# Substitutions in a nanobody designed against a VapC family toxin

The target is a type II toxin-antitoxin system VapC family toxin from Pseudomonadota.

Target sequence: MIGLDTNVLVRLLTADDENQLEAATRMMTPFEGIAHSFYINDMVLVELVWVLRRLYGFAREDCLLAIQALLNSDAYAFEDRARLAVILNLCKEQEHDFADAMIVFKNTAASCEYTATFDKAMSGLLYVKVI

Starting nanobody, numbered sequentially: QVQLQESGGGLVQAGDSLRLSCTTSGSNLPFFSMGWFRQAPGEEREFGASIRNNGKTYYADSVKGRFTISRDNAKNTVYLQMNSLKAEDTAVYYCAAKILNWGLRGDDYDYWGQGTQVTVSS

Predicted structure:
């Protein structure tokens, strides 16, 4: 199983650097058809959305489509696939920020009583306290 | 929602040419790789051709030299020009889109069209 850095995912999504895309493809091709070959941690997922939004001008919905494509493929492994699926569905149905939902869900999974925040927009997520 | 719509299928004679079109809608992602697959009755869907968002193309051996895949990104449209058609090219042809630009000969594309029938009579 091989861990993927954010910049590898950016090359695969944008194809904006031919040499790096070819290098990534060459590394990945021997694992084609083998389940759970590429590990994507939660830090990479949050950074990916930020890079796509800020540096590539992706709309929020297009970033969610990118995460959905990763989740729908059995080529990738995640920290918690079920949690990611819930977060993604929540962000599609309600206008929560992906990073905010990831923070709150991971804190809840760590048995935190609540997530403290100054951001009033996070108050719609469960177990959040605006301070 | 991403949607794919094929067009241009029909009945032709062996040796004829046909051009299929596939239009994408429901996303402004400029970076889809696109593929054409085909399925004859009682057979599994097979790879025909694919094109990366940067224009690089891939072909199955069975169609190489006869089929040409191309794209017009301004129109969100992908074409399959099929020349020197044979009876064995008779199939339902499916357009497919993939957000991640690797593994383009595989069948793990993210979005699929409904298909268009191509029938080649001898």
């Amino acid at each position: 199983m091989i861990g993927l850095d954010t910049n590898v995912l950016v090359r695969l999504l944008t194809a904006d650097d031919e040499n790096q895309l070819e290098a990534a493809t060459r590394m990945m091709t021997p694992f084609e058809g083998i389940a759970h070959s590429f590990y994507i941690n939660d830090m990479v997922l949050v950074e990916l959305v930020w890079v796509l939004r800020r540096l590539y001008g992706f709309a929020r919905e297009d970033c969610l489509l990118a995460i959905q494509a990763l989740l729908n493929s059995d080529a990738y492994a995640f920290e918690d696939r079920a949690r990611l699926a819930v977060i993604l569905n929540l962000c599609k149905e309600q206008e929560h920020d992906f990073a905010d939902a990831m923070i709150v869900f991971k804190n809840t999974a760590a048995s935190c009583e609540y997530t403290a925040t100054f951001d009033k927009a996070m108050s719609g997520l469960l177990y959040v306290k605006v301070i | 929602q991403v949607q794919l719509q094929e067009s241009g299928g029909g009945l032709v004679q062996a040796g004829d040419s046909l051009r299929l079109s596939c239009t994408t809608s429901g996303s402004n992602l400029p970076f889809f790789s696109m593929g054409w697959f085909r399925q004859a009755p009682g057979e599994e869907r097979e790879f025909g051709a694919s094109i990366r968002n940067n224009g690089k193309t891939y072909y199955a051996d069975s169609v190489k030299g006869r089929f040409t895949i191309s794209r017009d990104n301004a129109k969100n449209t992908v074409y399959l020009q099929m020349n020197s058609l044979k009876a064995e090219d008779t199939a339902v042809y499916y357009c497919a889109a993939k957000i991640l630009n690797w593994g383009l000969r595989g069948d793990d594309y993210d979005y699929w069209g409904q298909g268009t029938q191509v029938t080649v009579s001898s």

All structures and outcomes described here are model predictions, not experimental findings.

## Trial 1: I99L and W102I

The starting nanobody is the first reference. In its CDR3, I99 contacts target L65 and A69, while W102 lies against target L12, M28, E32 and F38 and hydrogen-bonds to Y76. Should I99L and W102I be made, recognition of the target is predicted to deteriorate sharply. The variant cannot be placed reliably, and the two effects cannot be separated.

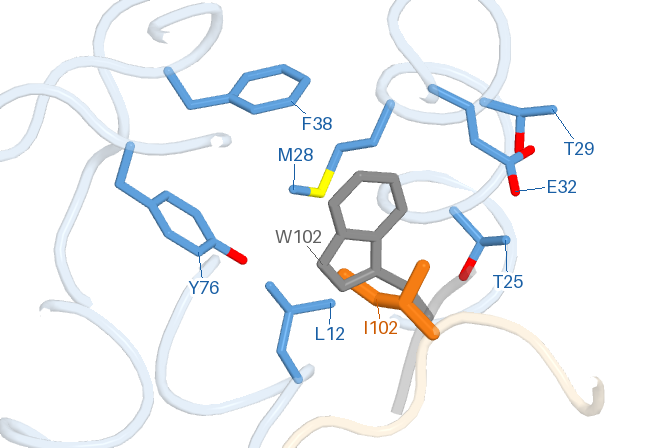
W102I near target L12, M28, F38 and Y76, with the old side chain gray, the new one orange and target residues blue. Only one of the repeated predictions is pictured each time, with dashes for its possible hydrogen bonds; a bond that most other predictions lack is treated as absent in the text.

## Trial 2: L29H and F31Y

In CDR1, L29 touches target F58 and D62, and F31 touches target L13 and F58. With L29H and F31Y, the predicted interface is worse than that of the reference. H29 keeps the same partners, Y31 trades L13 for T14, and binder R52 loses its salt bridge to target E22. Added polarity may suit the surface around F58 poorly.

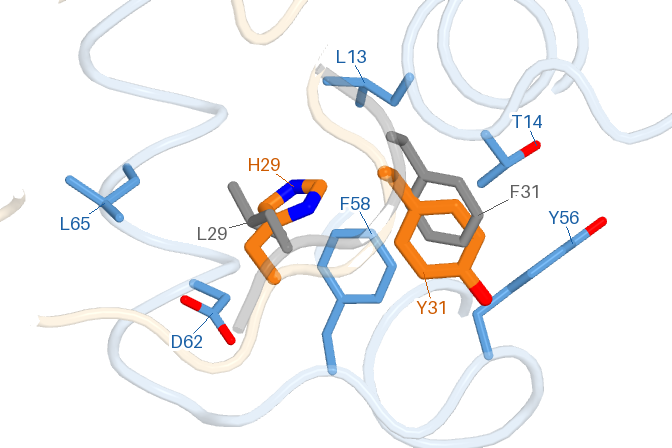
L29H and F31Y beside target L13, T14, F58 and D62.

## Trial 3: S27Y, R52E and D110Y

Binder S27 hydrogen-bonds to target D62, R52 in CDR2 forms salt bridges with target E18 and E22, and D110 grazes target A69. Together, S27Y, R52E and D110Y appear highly detrimental to predicted binding. No dependable binding mode emerges. Charge repulsion at position 52 is plausible, although either tyrosine could contribute.

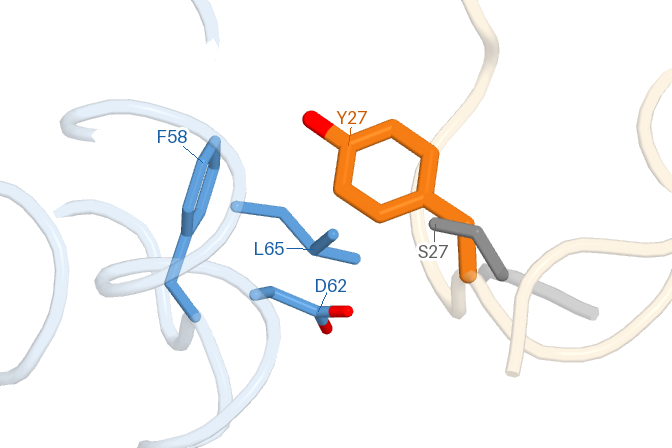
S27Y beside target F58, D62 and L65.

## Trial 4: F31L and R52E

Binder F31 rests against target L13 and F58, and R52 pairs with target E18 and E22. Predicted binding with F31L and R52E worsens greatly. Placement is again uncertain. The recurrence of R52E suggests that an acid is unwelcome opposite the two glutamates, without isolating its effect.

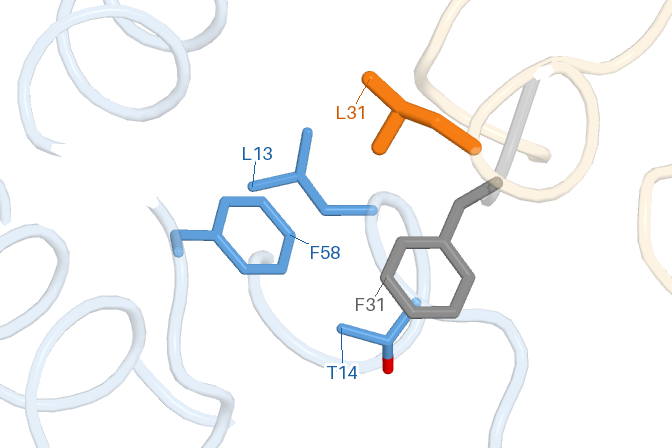
F31L, overlaid on the reference pose, near target L13, T14 and F58.

## Trial 5: F31I, N101Q and W102I

Binder F31 contacts target L13 and F58, N101 hydrogen-bonds to the backbone of target L12, and W102 reaches target L12, M28, E32, F38 and Y76. Swapping in F31I, N101Q and W102I is expected to make a much stronger binder, which becomes the reference.

I31 touches target F58 and D62. Q101 keeps the backbone-to-backbone bond with target L12 and lies along L12 to A15, while I102 meets L12 and L21. Binder N28 replaces S27 as the partner of target D62, and R52 loses target E22 and L21. The longer glutamine may cover its segment better, but the gain belongs to the set. W102I, also present in trial 1, is evidently tolerated in this combination.

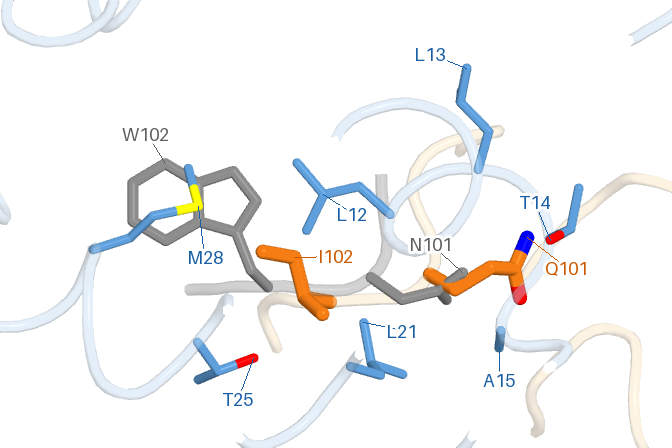
N101Q and W102I among target L12 to A15, L21 and M28.

## Trial 6: L100N and I102F

Binder L100 contacts target L12 and L13, and I102 contacts target L12 and L21. Should L100N and I102F be made, predicted recognition deteriorates markedly. N100 hydrogen-bonds to target Y76 and F102 touches target M28, but both leave their leucine partners. The new contacts probably do not repay the lost hydrophobic packing.

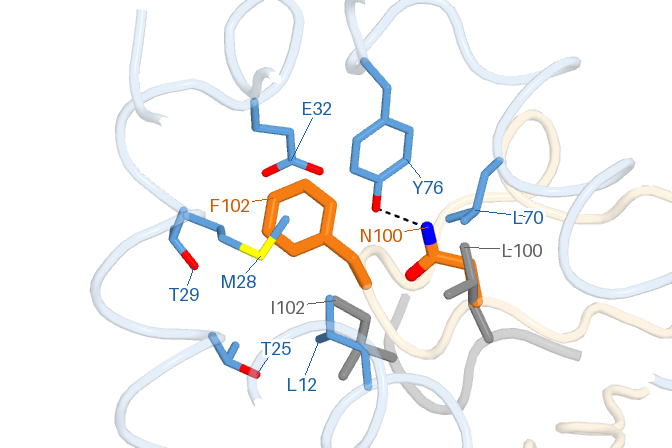
L100N and I102F near target L12, M28, L70 and Y76.

## Trial 7: I99L

Binder I99 now touches target L13, L65 and A66. The modelled interface with I99L is better than that of the reference, and the substitution is carried forward. L99 retains L65 and A66, and binder D110 gains a hydrogen bond to target N72. Moving the side-chain branch away from the backbone may ease the fit against this helix. Both substitutions from trial 1 are now in the reference, so their effects seem to depend on the accompanying residues.

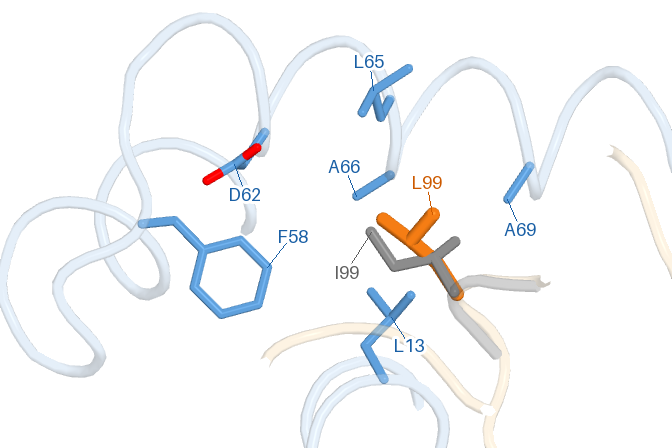
I99L beside target L13, L65, A66 and A69.

## Trial 8: I31V, Q101R and I102F

Binder I31 touches target F58 and D62, Q101 follows target L12, L13 and A15, and I102 meets target L12 and L21. In the prediction, I31V, Q101R and I102F appear very harmful to binding. The complex has no reliable arrangement. Larger residues at 101 and 102 may crowd the region around target L12, though the smaller valine could also matter.

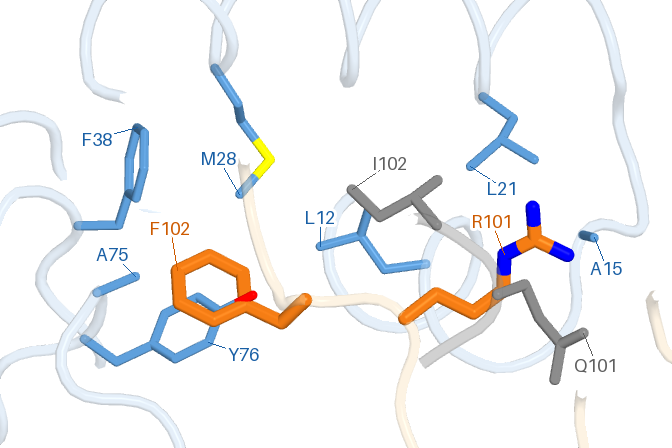
Q101R and I102F, overlaid on the reference pose, near target L12, A15, L21 and M28.

## Trial 9: N28E, R105A and D110N

Binder N28 and D110 hydrogen-bond to target D62 and N72, respectively, and R105 brushes target E32. Computed binding with N28E, R105A and D110N worsens substantially. E28 has no lasting partner, A105 touches target E32, and N110 only skims target A69. Binder S27 picks up D62, but both original hydrogen bonds are gone. The shift toward negative charge near target D62 and E32 may add to the cost.

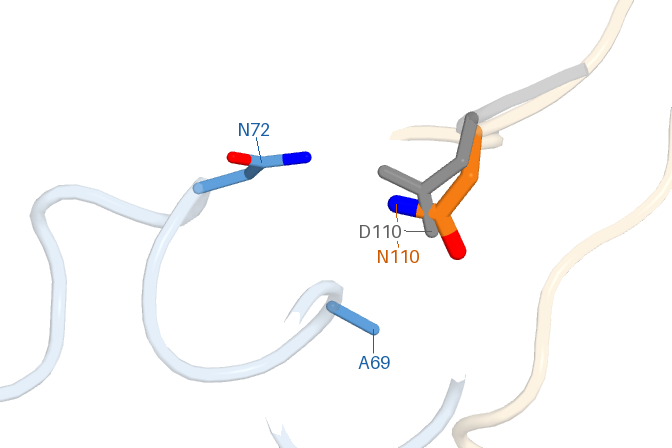
D110N beside target A69 and N72.

## Trial 10: F32L

Binder F32, in CDR1, has only marginal contact with target L65. Swapping in F32L is predicted to leave a much weaker binder. L32 makes no persistent contact and the nanobody shifts, parting its V2 from target L65, N54 from target A15 and L99 from target A66. The phenylalanine may support the shape of the binding loops.

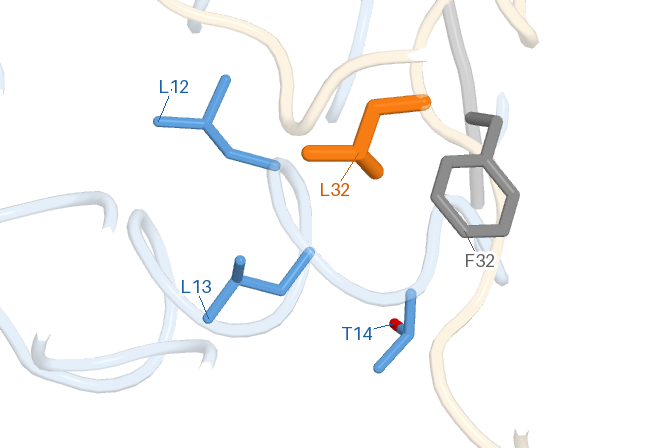
F32L, with the reference overlaid on the new pose, near target L12, L13 and T14.

## Trial 11: N28T, N54D and Q101F

Binder N28 hydrogen-bonds to target D62, N54 to the backbone of target A15, and Q101 to the backbone of target L12. Should N28T, N54D and Q101F be made, recognition is expected to deteriorate severely. The variant's position is unresolved. Aspartate lacks asparagine's side-chain hydrogen-bond donor and phenylalanine adds rigid bulk, but no single cause can be assigned.

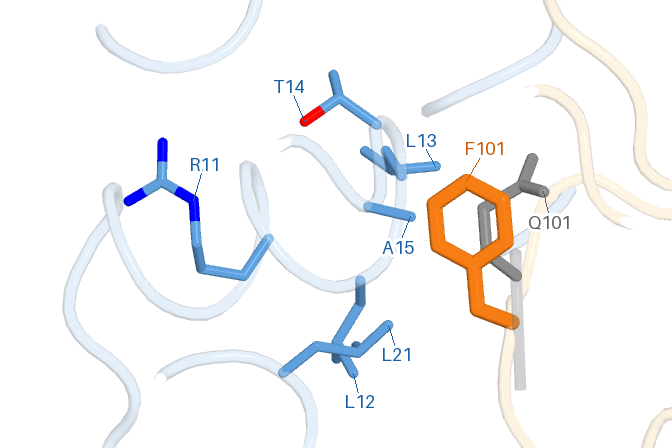
Q101F, overlaid on the reference pose, along target R11 to A15 and L21.

## Trial 12: I31F

Binder I31 sits against target F58 and D62. With I31F, the computed interface is worse than that of the reference. F31 keeps both partners and adds target G57, so lost contacts do not explain the result. This reversal supports a contribution from isoleucine to the gain in trial 5, perhaps through a better shape match.

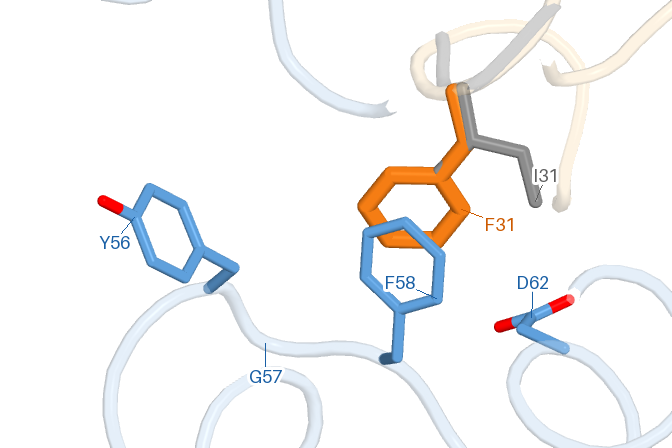
I31F beside target G57, F58 and D62.

## Trial 13: Y111I

Binder Y111, at the end of CDR3, just reaches target L65. Y111I appears strongly detrimental to modelled binding. I111 holds no regular contact, and neighbouring D110 loses its hydrogen bond to target N72. The tyrosine may help position this end of the loop.

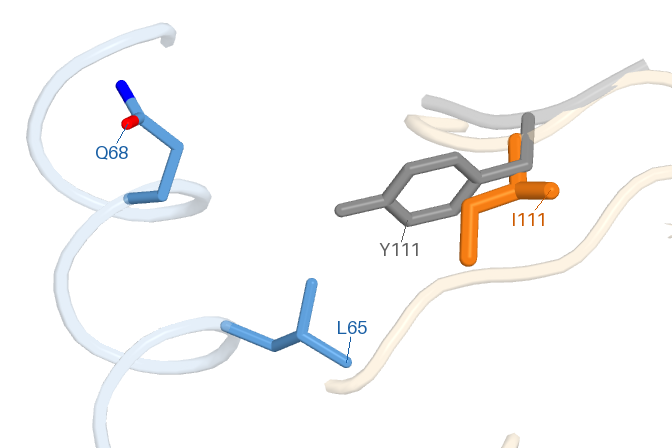
Y111I near target L65 and Q68.

## Trial 14: N53V, L99F and Y111F

Binder N53 hydrogen-bonds to the backbone of target T14, L99 contacts target L65 and A66, and Y111 grazes L65. Predicted binding with N53V, L99F and Y111F worsens considerably. V53 touches T14 without the bond, F99 adds target L13, and F111 makes no sustained contact. Binder N28 and D110 also lose their hydrogen bonds. Extra nonpolar contact seems a poor exchange for these polar links.

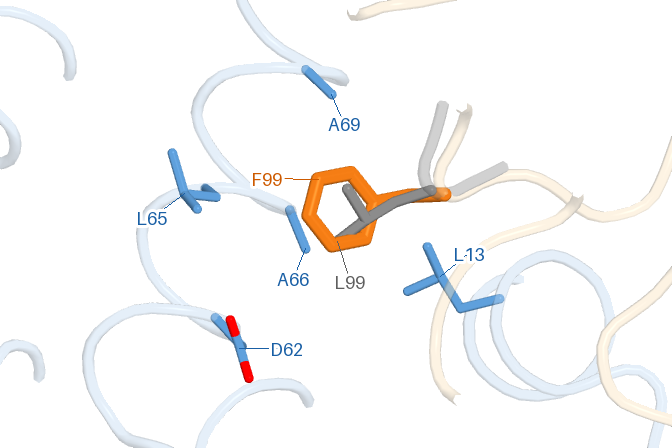
L99F beside target L13, L65, A66 and A69.

## Trial 15: R52K, L99I and L100I

Binder R52 forms a salt bridge with target E18, L99 touches target L65 and A66, and L100 touches target L12 and L13. Swapping in R52K, L99I and L100I is expected to give a far weaker binder. K52 loses the bridge despite keeping its charge, I99 adds target A69, and I100 moves to target A69, L70 and Y76. L99I undoes the gain of trial 7, and the other two suggest that shape matters even when chemical class is conserved.

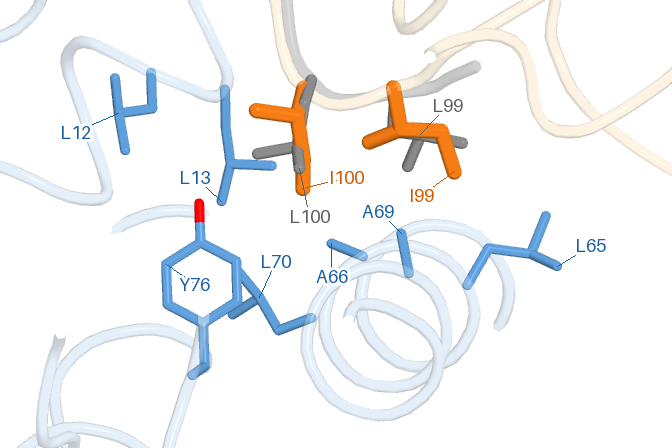
L99I and L100I among target L12, L13, L65, A69, L70 and Y76.

## Trial 16: L99M and D107R

Binder L99 contacts target L65 and A66, while D107 has no consistent partner. Should L99M and D107R be made, predicted recognition improves, and the pair enters the reference. M99 spans target L65, A66 and A69, and R107 forms a salt bridge with target D74. A flexible hydrophobic chain and a complementary charge could each help, but their shares are unknown.

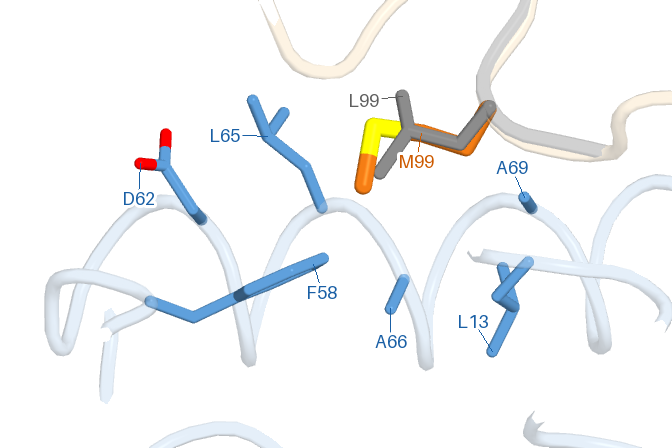
L99M beside target L65, A66 and A69.

## Trial 17: R52Y

Binder R52 pairs with target E18. With R52Y, the predicted interface is far worse than that of the reference. Y52 finds no stable partner, binder N53 moves its hydrogen bond from target T14 to L13, and I102 loses target L21. With the glutamate and lysine variants, this suggests that the site needs arginine's reach as well as its charge.

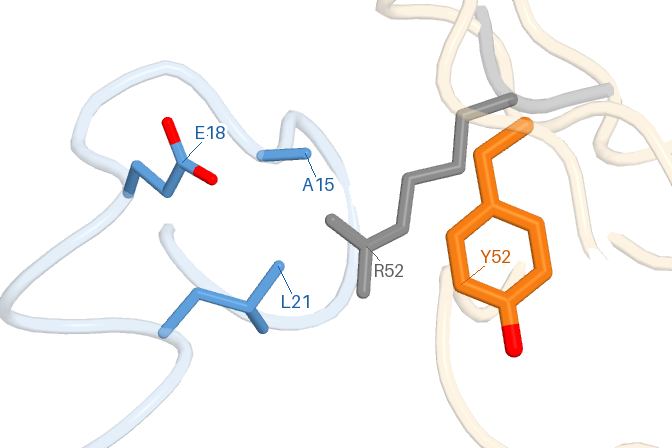
R52Y near target A15, E18 and L21.

## The final design

The best design comes from trial 16 and carries F31I, I99M, N101Q, W102I and D107R. Its interface is modelled with confidence, and its predicted binding is far better than that of the starting nanobody.

Final sequence: QVQLQESGGGLVQAGDSLRLSCTTSGSNLPIFSMGWFRQAPGEEREFGASIRNNGKTYYADSVKGRFTISRDNAKNTVYLQMNSLKAEDTAVYYCAAKMLQIGLRGRDYDYWGQGTQVTVSS

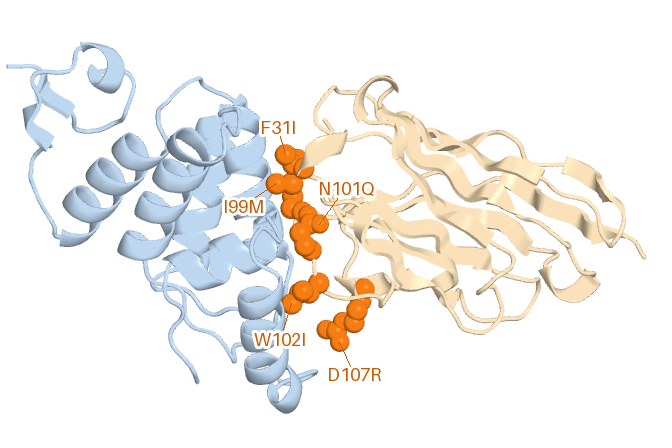
The final complex, with the target pale blue, the binder pale orange and side chains that differ from the start as orange spheres.

## What the target wants from a binder

The predictions favor a largely aliphatic core: binder L100 and I102 against target L12, L13 and L21, methionine or leucine at 99 against the helix bearing target L65, and isoleucine at 31 beside target F58. Binder Q101 lies along target L12 to A15 and holds a backbone bond to L12.

Around this core, they favor positive charges opposite the target's acids, with binder R52 and K56 at E18, R105 at E32 and R107 at D74. Binder N28, N53, N54 and D110 supply hydrogen bonds to target D62, the T14 and A15 backbone, and N72, respectively. Support for many of these positions comes only from combined substitutions.

The clearest changes to avoid are replacing R52, restoring phenylalanine at 31, and exchanging F32 or Y111 for aliphatic residues, even though those two rings hardly meet the target. Less certainly, the predictions disfavor phenylalanine at 99, 101 or 102, a polar or β-branched residue at 100, and new acids facing the target's own.